# Side-chain substitutions in a minibinder against a STAS/SEC14 domain-containing protein

The target was a STAS/SEC14 domain-containing protein from Paraglaciecola.

Target sequence: MVNRNFPIHGSLNICVESGLMIIRARGPANTEMVLQYQREVNQHREQLSHKPWASLTVLSGEPLLPPEAAGMMVESIKQAEHMNLVATAIVFDDVQYKSISEQFWEGIYQRTTLKHAFFDDELTAKAWLKKQVAERHFSTD

Starting binder sequence: SPYDLDEFEDIVDKLGERVKNGDEQTLSDAIIIFLALLNRLPVPEDRKQEIFKVAKKTQKIEDPEEKREKTADLAKMVKKEIKILKKQ

Folding the sequences together gives this model.
């Protein structure tokens, strides 16, 4: 049985798996949570930055940001691109207004040059990401 | 179209109902969502910034009853902007 009112207040989990950074976040999130996100991802980005890598982002709840936090997210993504991030896949899991959430995150990624795509499940997303990383190894430079 | 105004209005209406008896977390989350929705709408920048300022003040309210009242007022402000856009 799922919690009925608002979802659990913003949560964030980040791990690395076979050259993929996997980010699990439940929104909504404010500027303070984006700062926490930046601190946690910097550690992993430094470890991954020596060669092309990709991220899987799993978003839950109402994964929306106020304008200031959205701008901070755009800048964080641009920084990751300079650290060899080549693609991001986005999966929504237990999201209320999925169409609005997808449009919101499309708007963020459109403010960057990062290759991105939305998927219905994590397995399909991971397969796509691995292909993007492999293609970059043979064609980048 | 980039704006499904009926969907935006539905979200604001549902959040408006939640805030009537909402706890601190519910109110804080609602304000974030109102700001995210407003920012995507083609509202004149002057009005958009005025509403953002109201939202920031509302976030800082410590008295629960006052915060509920002001969050409900914020919902009405955002809904008014949606209604203006629907008339265009």
């Amino acid at each position: 049985m799922v919690n009925r009112n608002f979802p659990i207040h913003g949560s964030l989990n980040i791990c690395v798996e076979s050259g993929l950074m996997i980010i699990r976040a439940r929104g909504p999130a404010n500027t303070e949570m984006v700062l926490q996100y930046q601190r946690e991802v910097n550690q992993h980005r430094e470890q991954l930055s020596h060669k092309p890598w990709a991220s899987l982002t799993v978003l839950s709840g109402e994964p929306l940001l106020p304008p200031e936090a959205a701008g901070m997210m755009v800048e964080s993504i641009k920084q990751a691109e300079h650290m060899n991030l080549v693609a991001t896949a986005i999966v929504f899991d237990d999201v209320q207004y999925k169409s609005i959430s997808e449009q919101f995150w499309e708007g963020i990624y459109q403010r960057t040059t990062l290759k991105h795509a939305f998927f219905d499940d994590e397995l399909t997303a991971k397969a796509w990401l691995k292909k993007q990383v492999a293609e970059r190894h043979f064609s980048t430079d | 179209s980039p704006y499904d105004l009926d969907e935006f209005e539905d979200i604001v209406d549902k959040l408006g109902e939640r805030v009537k008896n909402g706890d601190e977390q519910t109110l804080s989350d609602a304000i974030i969502i109102f700001l995210a929705l407003l920012n995507r709408l083609p509202v004149p920048e002057d009005r958009k910034q005025e509403i953002f300022k109201v939202a920031k003040k509302t976030q800082k309210i410590e008295d629960p009853e006052e915060k509920r009242e002001k969050t409900a007022d914020l919902a009405k402000m955002v809904k008014k902007e949606i209604k203006i856009l629907k008339k265009q």

All structures and binding effects described here were predicted by computation, and none was measured.

## Helix 2 and the target's prolines

The first design changed Asp29 to His in the binder's second helix and was predicted to bind worse than the start. Histidine kept the aspartate's contact with target Pro28 and added target His9. Elsewhere, however, binder Glu7 and Asp10 lost their interactions with target Tyr97, and binder Ile32 left target Ala29. Those losses may have outweighed the local gain, and the start remained the incumbent.

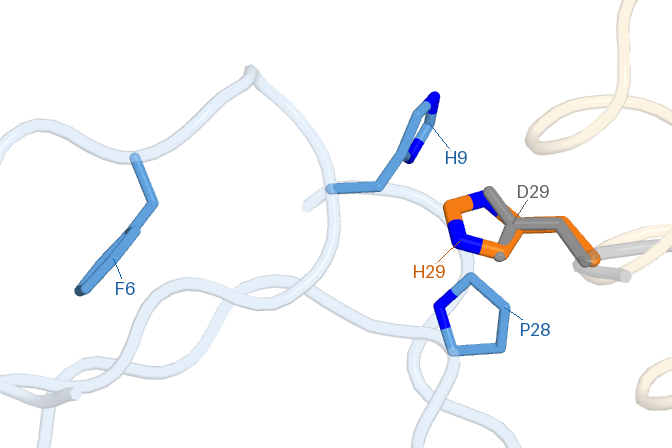
Asp29 to His near target Phe6, His9 and Pro28, with the old side chain in gray, the new one in orange and target residues in blue. Each close-up shows one of several predicted models, with close polar atoms joined by dashes; the text counts only contacts that most of the models share.

Changing Ala36 to Leu and Arg40 to Glu, both in helix 2, gave a far poorer predicted binder. Ala36 had grazed target Leu64, Leu65 and Phe104, while Arg40 had hydrogen-bonded to target Gln103 and rested against Phe104. No reliable bound arrangement emerged for the variant. Crowding at position 36 and the charge reversal at 40 were both plausible causes, but they could not be separated.

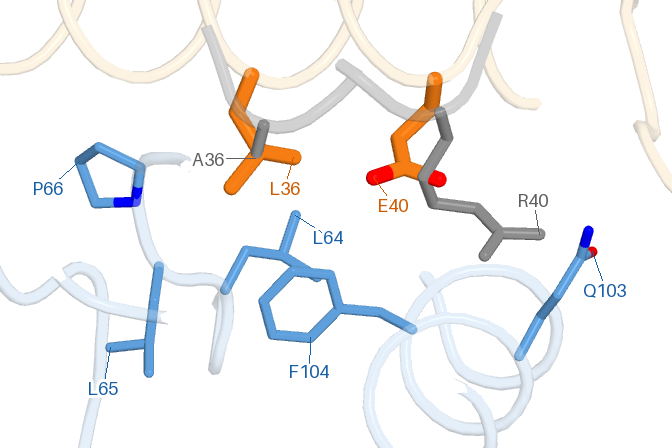
Ala36 to Leu and Arg40 to Glu, with target Leu64, Leu65, Pro66, Gln103 and Phe104.

Asn39 to Trp, also in helix 2, was computed to be highly favorable. Asparagine had reached only target Pro67, whereas tryptophan also met Ala70, Phe104, Ile108 and Arg111. The broad indole ring probably covered a largely nonpolar surface that the small amide had left open. Target Ile100 also gained a backbone hydrogen bond with binder Glu7 and a contact with binder Leu37. This design became the incumbent.

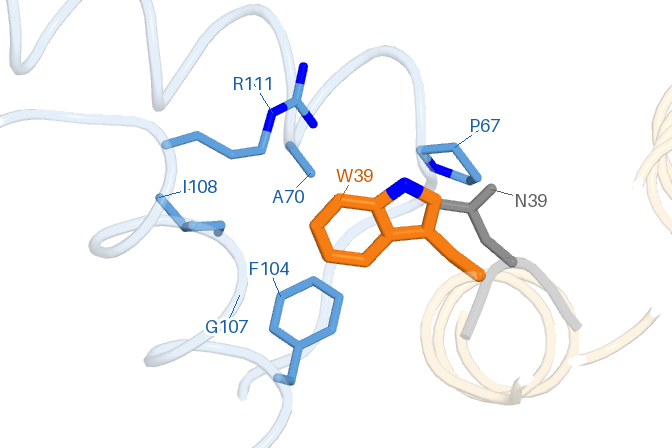
Asn39 to Trp among target Pro67, Ala70, Phe104, Ile108 and Arg111.

With Trp39 carried forward, Leu35 to Phe, one helical turn away, was predicted to be harmful. Leucine had lain against target Pro66, and phenylalanine touched both Pro66 and Pro67. The contacts did not explain the decline, although a rigid aromatic ring may have fitted the prolines less comfortably than an aliphatic side chain.

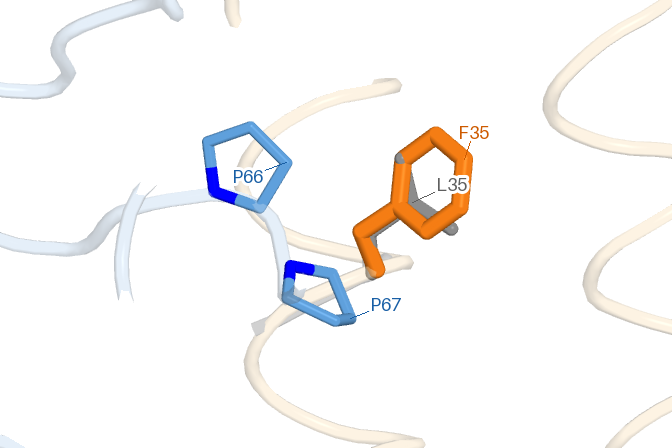
Leu35 to Phe beside target Pro66 and Pro67.

The next design combined Tyr3 to Ile, in the binder's N-terminal loop, with Asp29 to Asn in helix 2, and was inferior by the score. Isoleucine kept little of the tyrosine's contact with target Gln103. Asp29 had a hydrogen bond to target His9 in the incumbent, but asparagine retained only the contact with Pro28. Binder Glu7 and Asp10 also lost packing against target Tyr97. A carboxylate may have suited His9 better than an amide, though either substitution could have been responsible.

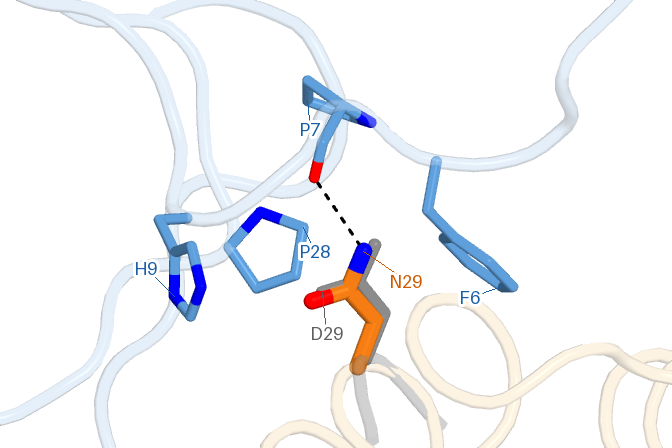
Asp29 to Asn near target Phe6, Pro7, His9 and Pro28.

With Trp39 changed to Lys in helix 2, the design was predicted to bind much worse. Of the target surface under the tryptophan, lysine reached only Pro67, and the Glu7 hydrogen bond and Leu37 contact that had linked the binder to target Ile100 disappeared. Besides covering less surface, lysine brought a positive charge toward target Arg111, which may have added repulsion.

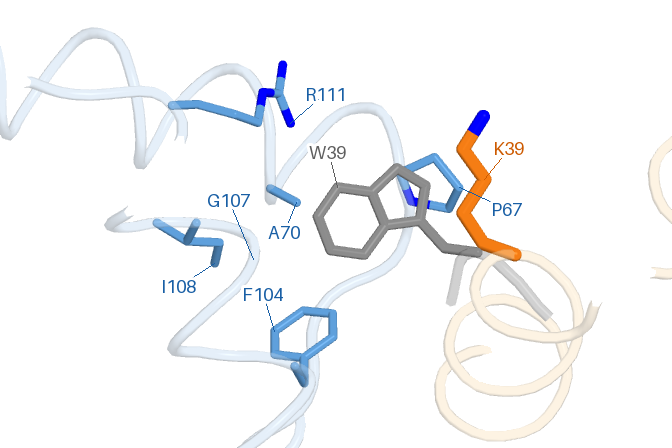
Trp39 to Lys among target Pro67, Ala70, Phe104, Ile108 and Arg111.

## Helix 1 and its neighboring helices

Asp10 to Ala in helix 1, paired with Ile33 to Met in helix 2, was computed to be strongly unfavorable. Alanine gave up the aspartate's hydrogen bond and packing with target Tyr97. Methionine kept the isoleucine's contacts with target Pro28, Glu62 and Leu64 and extended to Tyr97. The binder shifted on the target, and its Glu7 and Ile32 lost contacts too. Either the missing polar anchor or the longer side chain could have displaced it.

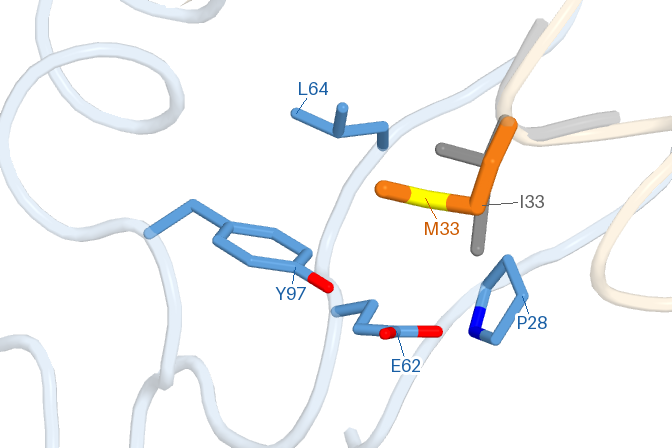
Ile33 to Met with target Pro28, Glu62, Leu64 and Tyr97.

A design carrying Asp10 to Glu in helix 1 and Leu35 to Tyr in helix 2 was a much poorer predicted binder. Glutamate preserved the charge but lost the hold on target Tyr97, suggesting that side-chain length mattered. Tyrosine spanned target Pro66 and Pro67, as phenylalanine had, and binder Trp39 lost touch with target Ile108. Since an aromatic residue at 35 had already been unfavorable alone, the drop could not be assigned to position 10.

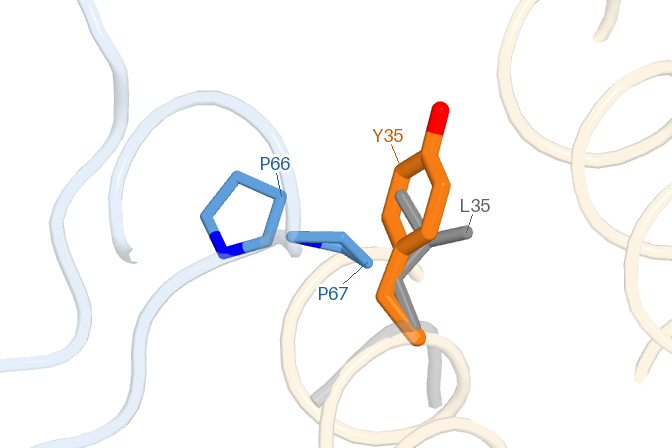
Leu35 to Tyr beside target Pro66 and Pro67.

Lys56 to Leu, in helix 3, was predicted to be harmless but brought no gain. Neither side chain made a lasting contact with the target, which probably explained why removing a charge mattered so little. The incumbent kept its lysine.

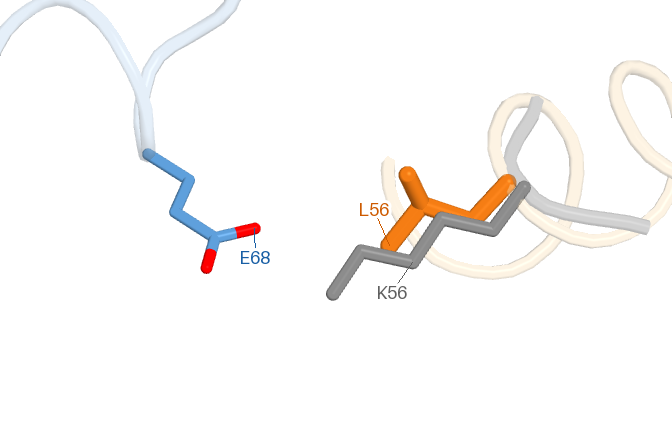
Lys56 to Leu, shown with target Glu68.

Ile11 to Tyr in helix 1, together with Arg40 to Leu in helix 2, produced a better predicted binder. Isoleucine had touched target Tyr97 and Ile100. Tyrosine kept Tyr97, left Ile100 and reached Leu64 and Glu62, hydrogen-bonding to the latter. A ring tipped with a hydroxyl plausibly suited this mix of nonpolar and acidic neighbors.

In the incumbent, binder Arg40 had contacted only target Phe104, while leucine lay against both Gln103 and Phe104. Binder Glu7 lost its hydrogen bond to the backbone of target Ile100. Neither substitution was tested alone, so the credit belonged to the pair, and both joined Trp39 in the new incumbent.

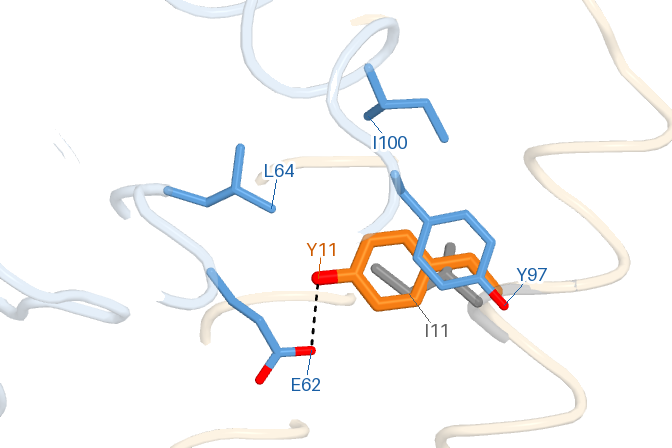
Ile11 to Tyr with target Glu62, Leu64, Tyr97 and Ile100.

## Around target Pro67 and Ile100

Leu35 to Ile in helix 2 was computed to be neutral and was not retained. Both isomers contacted target Pro66 and Pro67 in this background, although binder Tyr3 lost target Gln103 in the variant. Alongside the phenylalanine and tyrosine designs, this suggested that the prolines preferred a medium-sized aliphatic partner, with its branching less important.

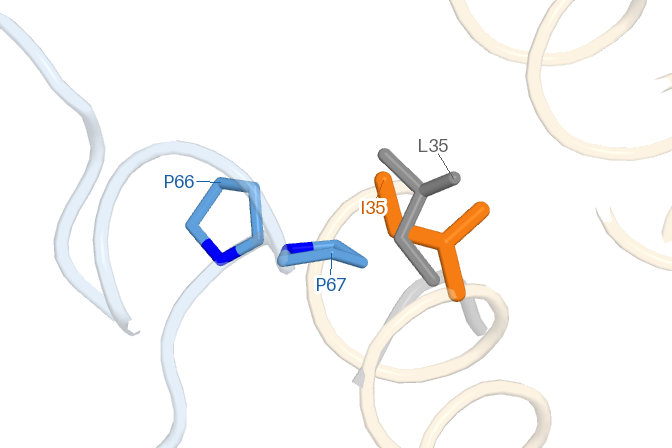
Leu35 to Ile beside target Pro66 and Pro67.

Glu7 to Ala in helix 1 and Trp39 to Asp in helix 2 left the design about level with the incumbent by the score. Alanine only brushed target Tyr97 and Ile100, where glutamate had packed. Aspartate kept target Pro67 but gave up Ala70, Phe104 and Arg111, while binder Gln25 gained a hydrogen bond to target His9.

The contacts did not explain why losing tryptophan cost so little. Aspartate may have suited the charge of target Arg111 better than lysine had, although no salt bridge appeared, or binder Tyr11 and Leu40 may have reduced the dependence on position 39. The incumbent stayed unchanged.

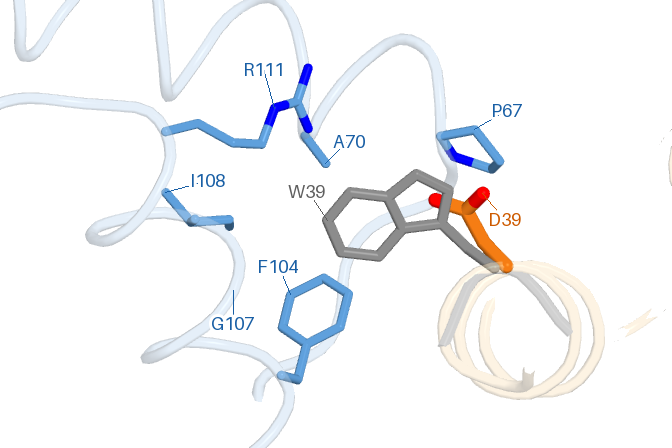
Trp39 to Asp among target Pro67, Ala70, Phe104, Ile108 and Arg111.

In helix 3, Phe52 to Leu and Gln59 to Met were together predicted to be harmless, without improving on the incumbent. The smaller leucine largely withdrew from target Pro67, while methionine settled against target Phe6, which glutamine had scarcely reached. Binder Leu35 lost target Pro66, and binder Trp39 lost target Ala70 and Phe104. Gains and losses may have canceled, and neither substitution was kept.

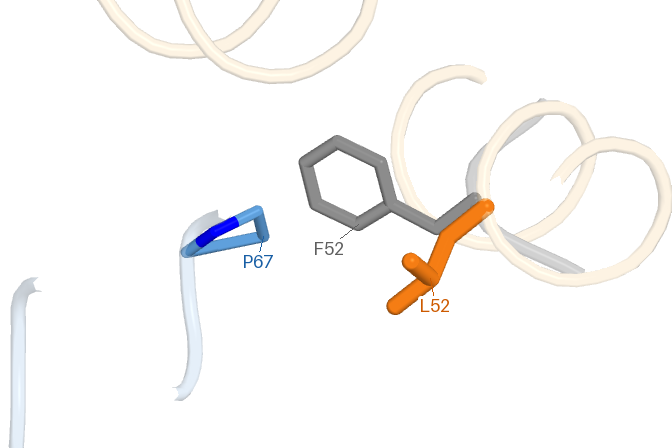
Phe52 to Leu beside target Pro67.

The design with Glu7 to Leu in helix 1 and Ser28 to Ala in helix 2 was predicted to bind about as well as the incumbent, which stayed in place. Leucine met target Tyr97 and Ile100 as glutamate had, suggesting that this contact needed no charge. Alanine, like serine, only skimmed target His9. Binder Gln25 picked up a contact with His9, while binder Tyr3 and Ile32 lost target Gln103 and Pro66, respectively.

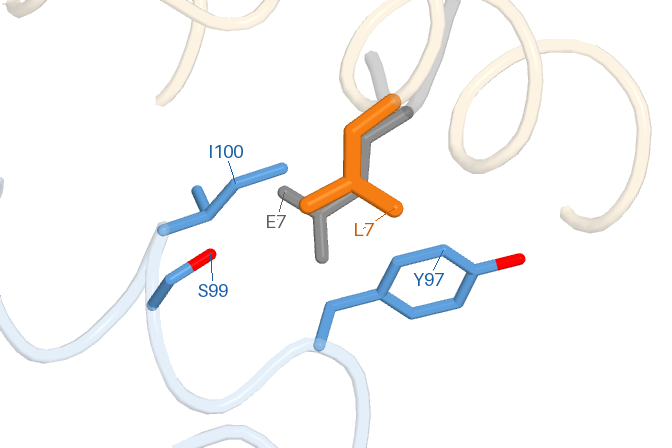
Glu7 to Leu with target Tyr97, Ser99 and Ile100.

Combining Glu7 to Leu with Trp39 to Asp was also computed to be neutral. Leucine preserved the packing against target Tyr97 and Ile100, and aspartate again touched only target Pro67. New hydrogen bonds from binder Lys14 to target Tyr97 and from binder Gln25 to target His9 may have compensated. Asp39 was thus tolerated with either replacement at position 7, though it was never tested alone or carried forward.

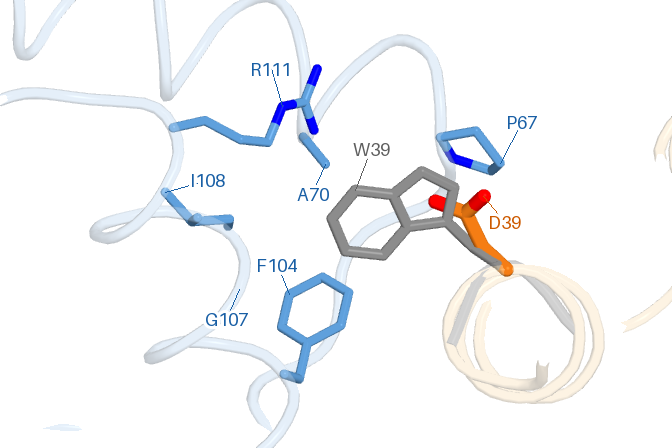
Trp39 to Asp, shown with target Pro67, Ala70, Phe104, Gly107, Ile108 and Arg111.

## The center and edges of the interface

Ala36 to Glu, in helix 2, was predicted to be very harmful. Both side chains contacted target Leu64 and Phe104, but glutamate put a larger, charged group against these hydrophobic residues, probably causing crowding and a penalty for shedding water. Binder Tyr3, Tyr11 and Leu35 lost target Gln103, Leu64 and Pro66, respectively. A new hydrogen bond from binder Glu7 to target Ser99 did not rescue the design.

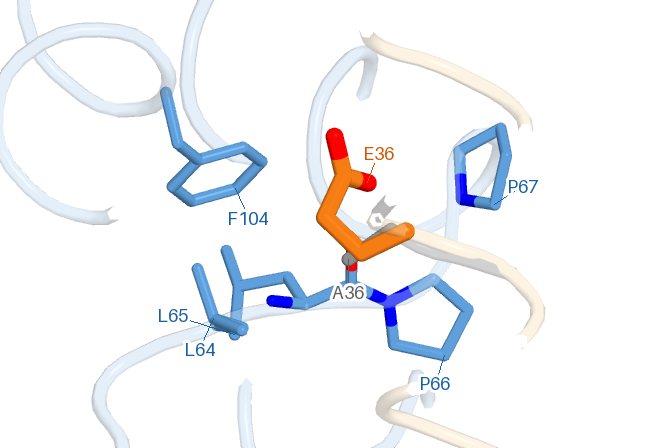
Ala36 to Glu among target Leu64, Leu65, Pro66, Pro67 and Phe104.

Changing the binder's own Glu62 to Asp, in a loop, made essentially no difference by the score. Neither residue engaged the target consistently, so shortening the side chain while keeping its charge presumably disturbed little. The substitution was not kept.

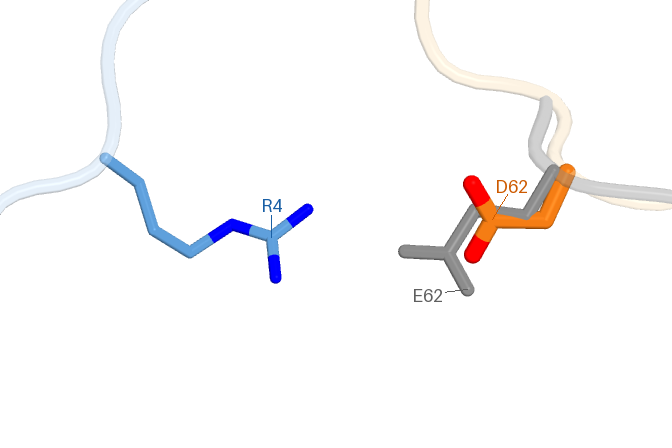
Binder Glu62 to Asp, shown with target Arg4.

Ser28 to Thr in helix 2 gave a comparable predicted binder and left the incumbent in place. With its extra methyl group, threonine rested against target His9, which serine had hardly touched. Binder Gln25 also met His9, while binder Tyr3 lost target Gln103. Slightly more contact at this edge apparently brought no net benefit.

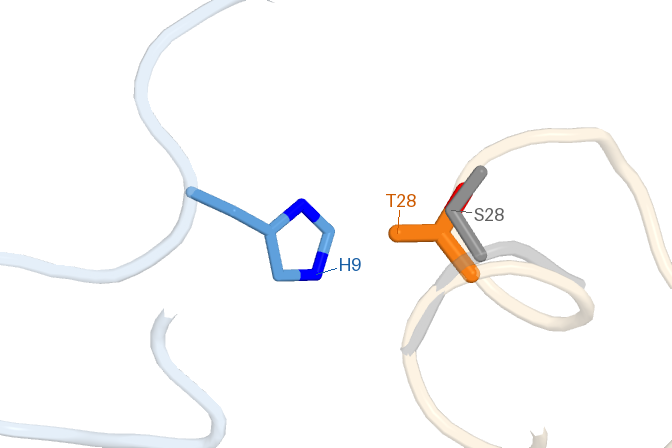
Ser28 to Thr beside target His9.

## The interface as a whole

The best design overall carried Ile11 to Tyr, Asn39 to Trp and Arg40 to Leu. It was predicted to bind far better than the start, and its interface was modeled with confidence.

Final binder sequence: SPYDLDEFEDYVDKLGERVKNGDEQTLSDAIIIFLALLWLLPVPEDRKQEIFKVAKKTQKIEDPEEKREKTADLAKMVKKEIKILKKQ

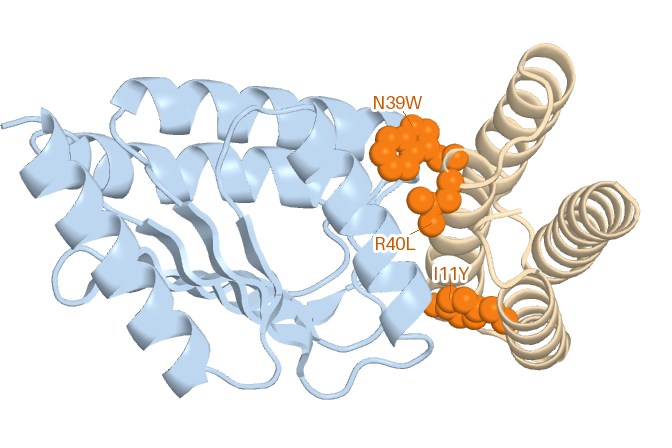
The final complex, with the target in pale blue, the binder in pale orange and the side chains that differ from the start as orange spheres.

The predictions favored a mostly hydrophobic face on binder helix 2. Ile32 and Ile33 covered the target loops around Pro28 and Leu64, leucine or isoleucine at 35 suited target Pro66 and Pro67, and a small alanine at 36 fitted against target Leu64 and Phe104. Tryptophan at 39 gave the only gain traceable to one substitution, although aspartate was tolerated there in later combinations. Tyr11 and Leu40 were favored as a pair, with the tyrosine hydrogen-bonding to target Glu62.

Around that core, the predictions favored keeping the binder's short acidic side chains, Asp10 facing target Tyr97 and Asp29 facing target His9, though Asp10 was only changed in pairs. Binder Arg18 formed a salt bridge with target Glu62 but was never varied. Binder positions 7, 28, 52, 56, 59 and 62 tolerated the substitutions tried. The predictions argued against bulk or charge at 36, aromatic rings at 35, histidine at 29 and lysine at 39.